Reading a nanobody interface on an HPF/RaiA family protein

The surface this nanobody covers is a stretch of strands, with a loop at one edge and a helix alongside, where hydrophobic side chains lie among polar and charged ones. It belongs to an HPF/RaiA family ribosome-associated protein from Comamonadaceae. All structures and outcomes here are computed, and nothing has been tested in an assay.

Target sequence: MQVIFESRHPQGGALREEALQRVRFVLRRLGAVVPRAKVMFTDINGPRGGVDKHCLLEVKTEKSGVLVISSLASDWRTALDEGLERLVRALTRTLHRQQKPVRGRLVKQDTETL

Starting nanobody: QVKLQQSGGGLVQPGGSLRLSCAASESIPGVNAVGWYRQAPGNQRELVATIFNDGYTKYADSVKGRFTISRDNAKNTVYLQMNNLEPGDTAVYYCNLKRVRRGGELKNYWGQGTQVTVSS

Computed backbone of the complex, before any changes:
Amino acid sequence: MQVIFESRHPQGGALREEALQRVRFVLRRLGAVVPRAKVMFTDINGPRGGVDKHCLLEVKTEKSGVLVISSLASDWRTALDEGLERLVRALTRTLHRQQKPVRGRLVKQDTETL
Amino acid sequence: QVKLQQSGGGLVQPGGSLRLSCAASESIPGVNAVGWYRQAPGNQRELVATIFNDGYTKYADSVKGRFTISRDNAKNTVYLQMNNLEPGDTAVYYCNLKRVRRGGELKNYWGQGTQVTVSS
């Protein structure tokens, strides 16, 4: 799985390696379905503020298009972890729609959502 | 290009209720997040409540259990029901809409602000 990280904010950029490792770990079982993931950190209110750190998670699936999750928290680590949890849930639902048997690889079907 | 028209603020006594509305000029179901921030004098703007594209809702700890965010997709409108208001809720409330453009750029659109005052 290729993981792409972007941040224009220096404090967000300092988390690059941690974010890459966390995404690869959480998505480790989904690499065959998700060849690429993107993480983008943005600060909405500037360097200081309450819940103002935004994490965008974008994954391209082989057959189902792009899935995007946005999350907000007071720090990027929390935003990332919340976003990854929601992303895994959404991906799991999508995979269950595409796969009919317990063997996950027998049938792939197009999905029109998520 | 997205316009956000806010309404519903005002003066209320402690323990009272208000409902804020934010009408968008474009479809809300197609956005990444929509909700409210607030700013009291001398403070930075803080998140109050938001609804994300996947239906997940998030609230500031100070408003949990008292405020409820909801949306009406047919009217392209998001609502904030504010119950059991406290003087600490006094602020200008801003509607915010977040949309990710092609290429991953996050765009923020802000409403004009509405004053909420909680005072005896």

Residues are numbered sequentially along each chain, not by an antibody scheme. At the start, the binder's CDR2 lies against target residues Val68 to Leu72 and the helix residues Glu82 and Arg86. Its CDR3 covers target Thr42, Ile44, His54 and Leu56, while binder Asn32 in CDR1 hydrogen-bonds to target Ser70. Each round makes substitutions in the reference, the best design so far, and is compared with it.

Round 1. What does F52V do in CDR2?

Result: The variant ranks far worse. Binder Phe52 rests against target Ser70, Ser71, Leu72 and Arg86, and with valine there is no reliable model of the complex. A short, branched side chain probably cannot cover the area that the flat ring spans.

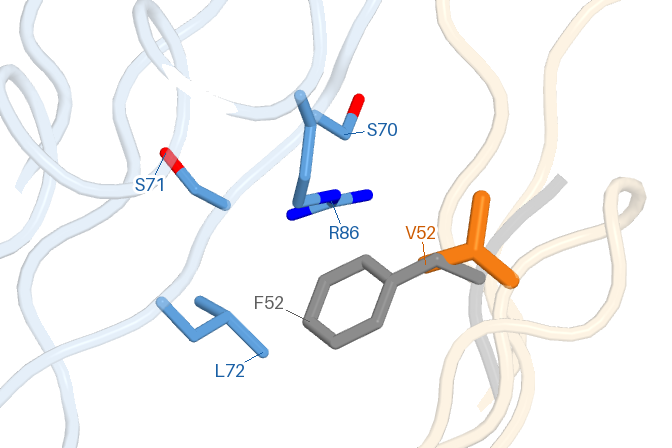
F52V laid onto the earlier design's pose by target Ser70, Ser71, Leu72 and Arg86, with the old side chain gray, the new one orange and the target's residues blue. These views use one predicted model apiece and draw its polar contacts as dashes; some don't hold up in repeat predictions, and the text doesn't count them.

Round 2. How does D54W, also in CDR2, fare?

Result: It is a much poorer predicted binder. Binder Asp54 touches target Ile69 and forms a salt bridge with target Arg86. Tryptophan removes the charge and adds considerable bulk, and either could explain why no dependable pose emerges.

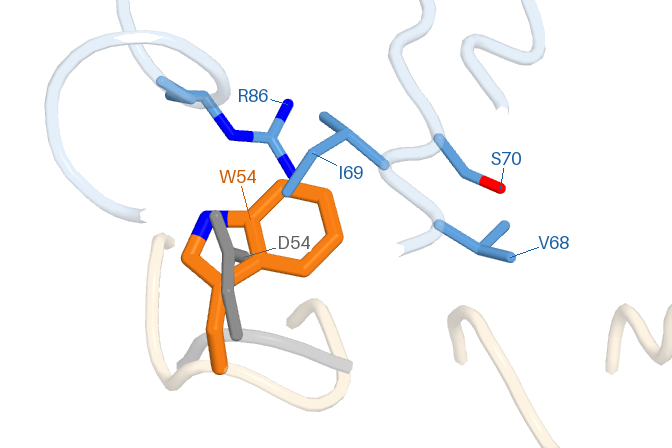
D54W laid onto the earlier design's pose, near target Val68, Ile69, Ser70 and Arg86.

Round 3. What follows from T57L in the same loop?

Result: The ranking is essentially unchanged. Neither threonine nor leucine at binder position 57 keeps up any contact with the target, which fits the lack of effect. The starting design remains the reference.

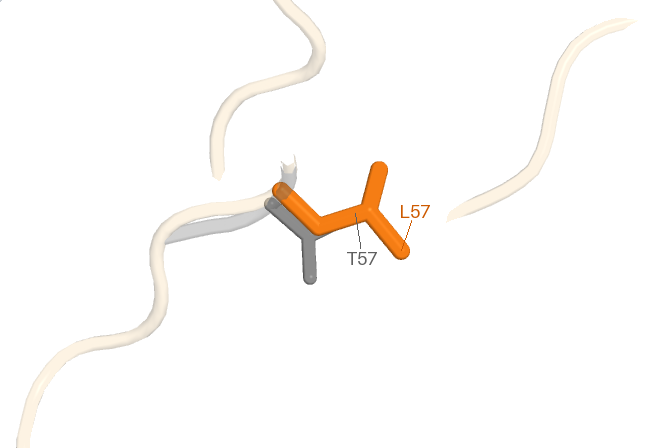
T57L, with no target residue close enough to be drawn.

Round 4. What happens with V34I/K98I/E105R, spread over CDR1 and CDR3?

Result: The modelled interface improves greatly, and this becomes the reference. Binder Ile98 keeps the lysine's contacts with target Ile44 and Leu72 and adds His54, plausibly suiting this greasy patch better than a charged side chain. Binder position 34 stays off the target, while Arg105 grazes target Arg8, which the glutamate did not.

Elsewhere, binder Tyr37 now packs against and hydrogen-bonds to target Asp52. Binder Leu47 leaves target Val51, and binder Lys58 stops packing on target Leu72. The gain cannot be assigned to any one of the three substitutions.

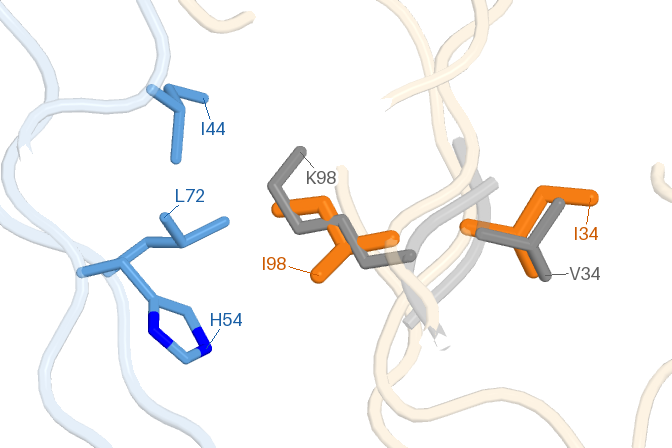
K98I and V34I, with target Ile44, His54 and Leu72.

Round 5. How does T50N/G104A, pairing CDR2 with CDR3, compare?

Result: It is inferior by the score. Binder position 50 only brushes target Leu72 before and after, while Ala104 turns the glycine's faint contact with target Met40 into real packing. Binder Phe52, however, loses touch with target Arg86. That loss may outweigh the new contact, though which substitution causes it is unclear.

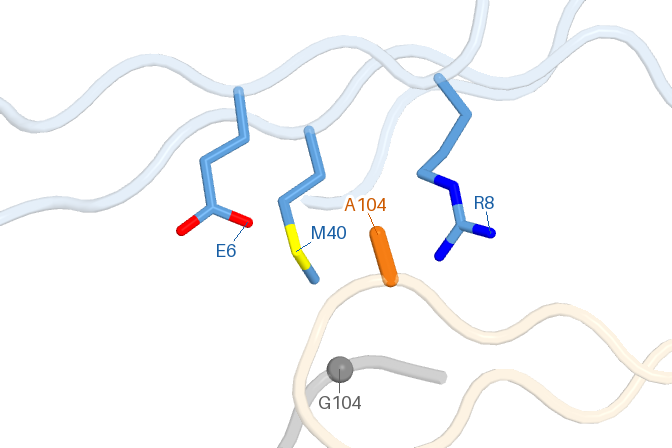
G104A, with target Glu6, Arg8 and Met40.

Round 6. What is the effect of F52T/D54E/L106N?

Result: The trio is predicted to destabilize the complex severely. No trustworthy pose remains. The binder gives up the Phe52 ring, lengthens the acid that pairs with target Arg86, and puts a polar amide where Leu106 packed on target Thr42 and His54. Losing the ring could suffice, given round 1, so little can be concluded about the other two.

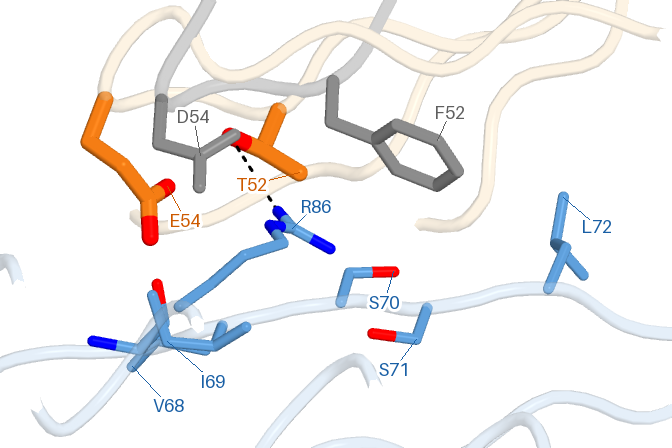
F52T and D54E, with target Val68 to Leu72 and Arg86.

Round 7. What does F52V do on the reference from round 4?

Result: It again ranks far worse. With the ring gone from target Ser70, Ser71, Leu72 and Arg86, the binder cannot be placed with confidence. The substitutions carried forward from round 4 do not compensate.

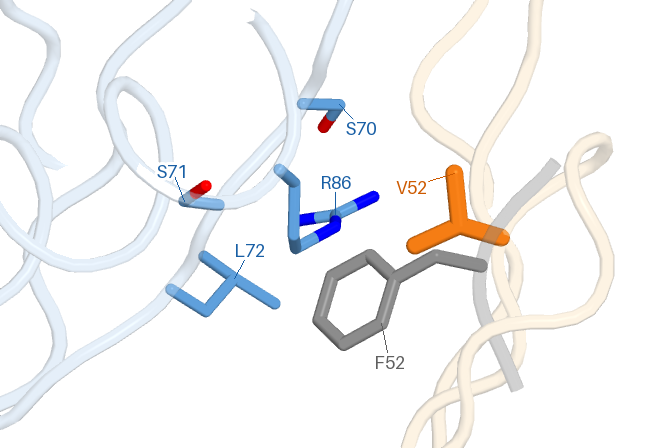
F52V, with target Ser70, Ser71, Leu72 and Arg86.

Round 8. And what about F52I?

Result: The modelled interface deteriorates sharply, again leaving no reliable pose. Isoleucine is larger than valine and strongly hydrophobic, so greasiness alone seems insufficient. Every replacement tried here branches next to the backbone and lacks a ring, suggesting that this patch of the target prefers phenylalanine's shape and reach.

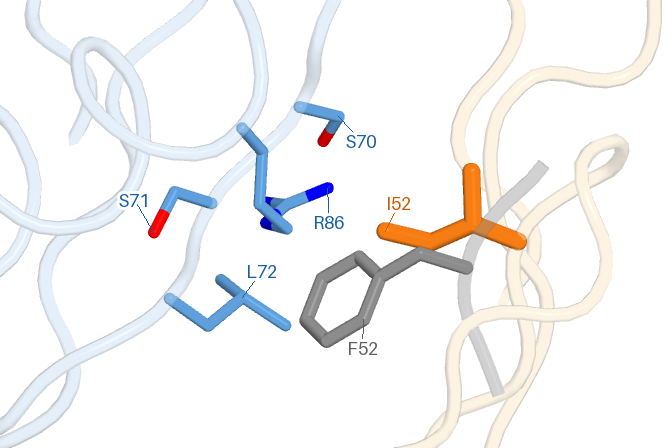
F52I, with target Ser70, Ser71, Leu72 and Arg86.

Round 9. How does K58Y in CDR2 turn out?

Result: It is far inferior by the score. Binder Lys58 donates a hydrogen bond to the backbone of target Leu72 and forms a salt bridge with target Glu82. Tyrosine is neutral and more rigid, so it probably cannot do both jobs, and the variant has no convincing pose.

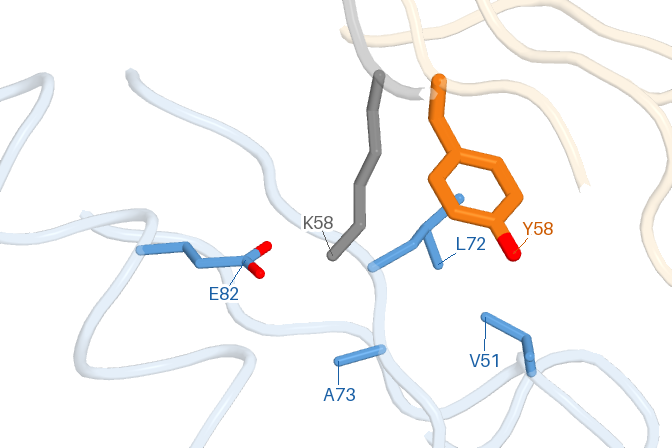
K58Y, with target Val51, Leu72, Ala73 and Glu82.

Round 10. What comes of T50L?

Result: The design ranks worse. Binder Leu50 packs against target Leu72, which threonine hardly reached, but the pose shifts. Binder Asn32 loses its hydrogen bond to target Ser70, and binder Tyr37 trades its hold on target Asp52 for a hydrogen bond to the Val51 backbone. Both replacements tried at position 50 are larger than threonine, so room may be limited.

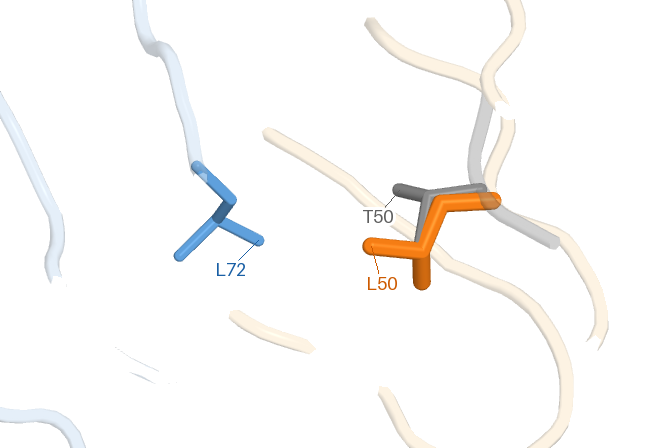
T50L, with target Leu72.

Round 11. Where does N53S/T57L in CDR2 leave the design?

Result: It is a better predicted binder and becomes the reference. Binder Asn53 hydrogen-bonded to the backbone of target Val68, whereas serine only skims that residue. Leu57 still makes no lasting contact, and binder Arg45 now packs on target Val51. T57L alone was neutral on the starting design, which hints at N53S without isolating it. The contacts do not explain why giving up a hydrogen bond would help.

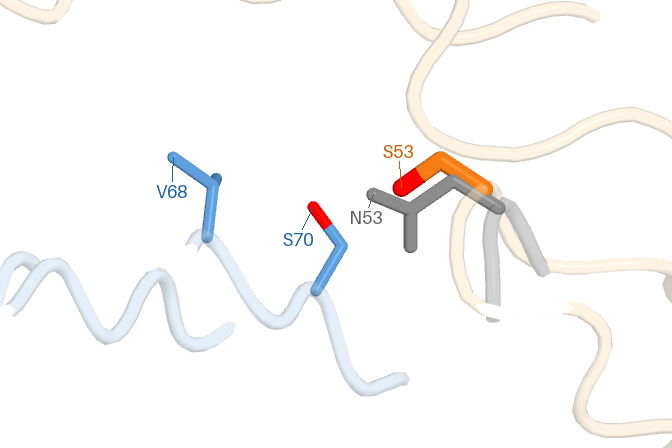
N53S, with target Val68 and Ser70.

Round 12. What difference does D54N make?

Result: It is predicted to destabilize the complex greatly. Binder Asn54 keeps neither the salt bridge with target Arg86 nor the contact with Ile69. Binder Arg45 also leaves target Val51 and comes near the like-charged target Arg48. Asparagine is about the size of aspartate, so the missing negative charge is the likely cause, consistent with the tryptophan result.

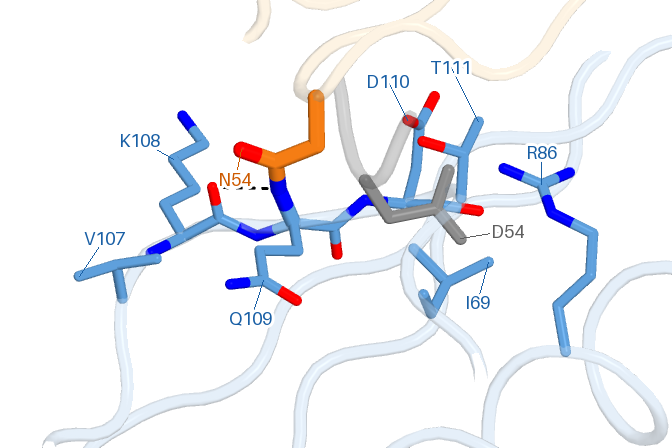
D54N, with target Ile69, Arg86 and Val107 to Thr111.

Round 13. How does the complex respond to K58I?

Result: The variant is a far poorer predicted binder. Binder Ile58 packs on target Leu72 but cannot supply the lysine's backbone hydrogen bond or its salt bridge with target Glu82. Binder Thr50 gains packing on target Leu72, and binder Arg45 exchanges target Val51 for a backbone hydrogen bond with Asn45, while binder Phe52 loses target Arg86. Added hydrophobic contact apparently does not replace the charged amine.

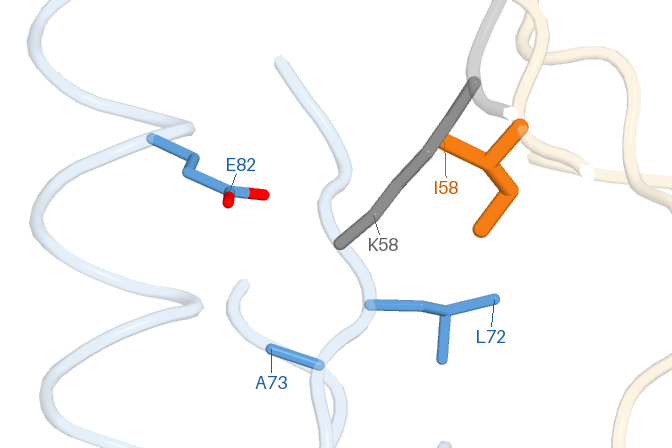
K58I, with target Leu72, Ala73 and Glu82.

Round 14. What does N96I do at the base of CDR3?

Result: The design ranks better and takes over as the reference. Binder position 96 makes only glancing contact with target Ile44 either way, so the effect is probably indirect. Binder Asn108 and Trp110 gain hydrogen bonds to the backbone of target Asn45, and binder Arg45 packs on target Pro47, although binder Ile98 loses target His54. Isoleucine may help settle CDR3 and the nearby framework against this edge of the target.

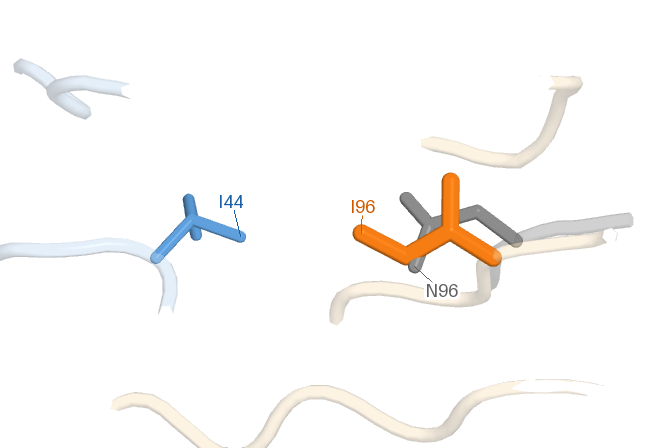
N96I, with target Ile44.

Round 15. What about V31I/K58S/V100A, one in each CDR?

Result: The modelled interface deteriorates badly. Binder Ser58 loses the lysine's links to target Leu72 and Glu82, while position 31 stays clear of the target and Ala100 still packs on target Leu56. The pose shifts: binder Tyr37 leaves target Asp52 and binder Arg45 leaves target Pro47, despite new contacts with target Val51 and Arg8. Rounds 9 and 13 make K58S the main suspect, though it is not tested alone.

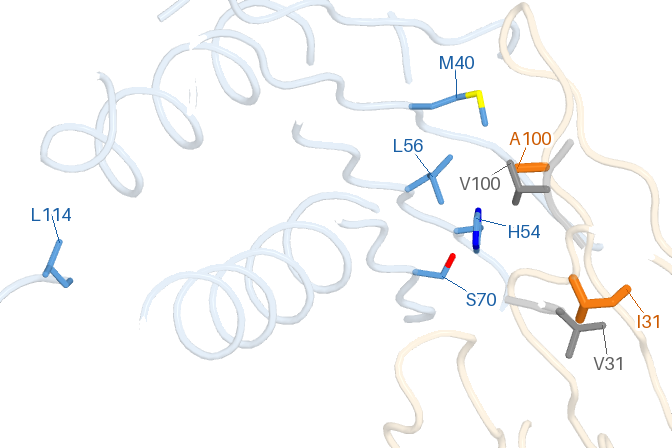
V100A and V31I, with target Met40, His54, Leu56, Ser70 and Leu114.

Round 16. How does G103D/L106Y in CDR3 fare?

Result: It ranks worse. Binder Asp103 replaces the glycine's light touches on target Glu6, Arg8, Lys38 and Met40 with a backbone hydrogen bond to Arg8. Binder Tyr106 keeps the leucine's packing on target Thr42 and Ile44 but loses His54.

In the shifted pose, binder Val100 reaches target His54, and binder Arg102 bonds with target Lys38 and Glu58. However, binder Arg45 leaves target Pro47 and Val51, and binder Asn108 loses its hydrogen bond to target Asn45. The gains at the CDR3 tip seem not to repay those losses, and neither substitution can be singled out.

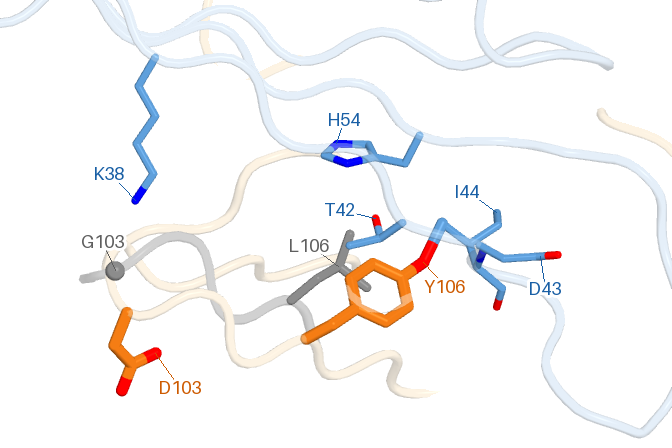
L106Y and G103D, with target Lys38, Thr42, Asp43, Ile44 and His54.

The best design overall is the reference from round 14, carrying V34I/N53S/T57L/N96I/K98I/E105R. It ranks far better than the start, and its interface is predicted with confidence.

Final nanobody: QVKLQQSGGGLVQPGGSLRLSCAASESIPGVNAIGWYRQAPGNQRELVATIFSDGYLKYADSVKGRFTISRDNAKNTVYLQMNNLEPGDTAVYYCILIRVRRGGRLKNYWGQGTQVTVSS

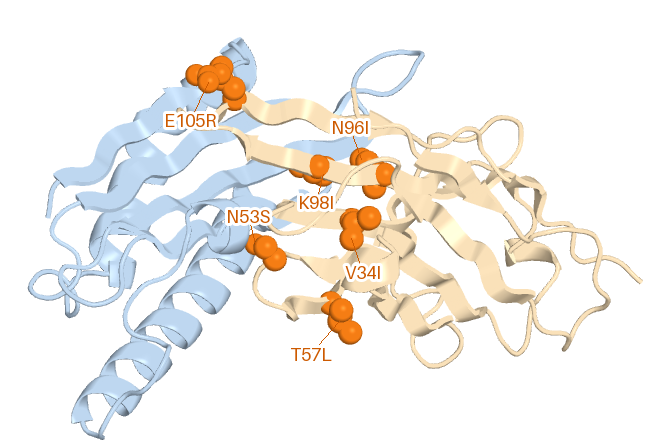
The whole final complex, with the target pale blue, the binder pale orange and the side chains that differ from the start as orange spheres.

What, then, does this target want from a binder? The predictions most clearly favor three CDR2 side chains: the Phe52 ring across target Ser70 to Leu72 and Arg86, the negative Asp54 facing target Arg86, and the positive Lys58 linking target Glu82 with the Leu72 backbone. In CDR3 they favor isoleucine at 96 and, on evidence from combined substitutions, hydrophobic Ile98, Val100 and Leu106 over target Ile44, Leu72, Leu56, Thr42 and His54.

Around this core, the best model has binder Asn32 bonded to target Ser70, binder Tyr37 to target Asp52, and binder Asn108 and Trp110 to the target Asn45 backbone, with binder Arg45 resting on target Pro47 and Val51. The predictions argue against small branched side chains at binder position 52, neutral ones at 54 or 58, extra bulk at 50, and local packing gained at the cost of these surrounding contacts.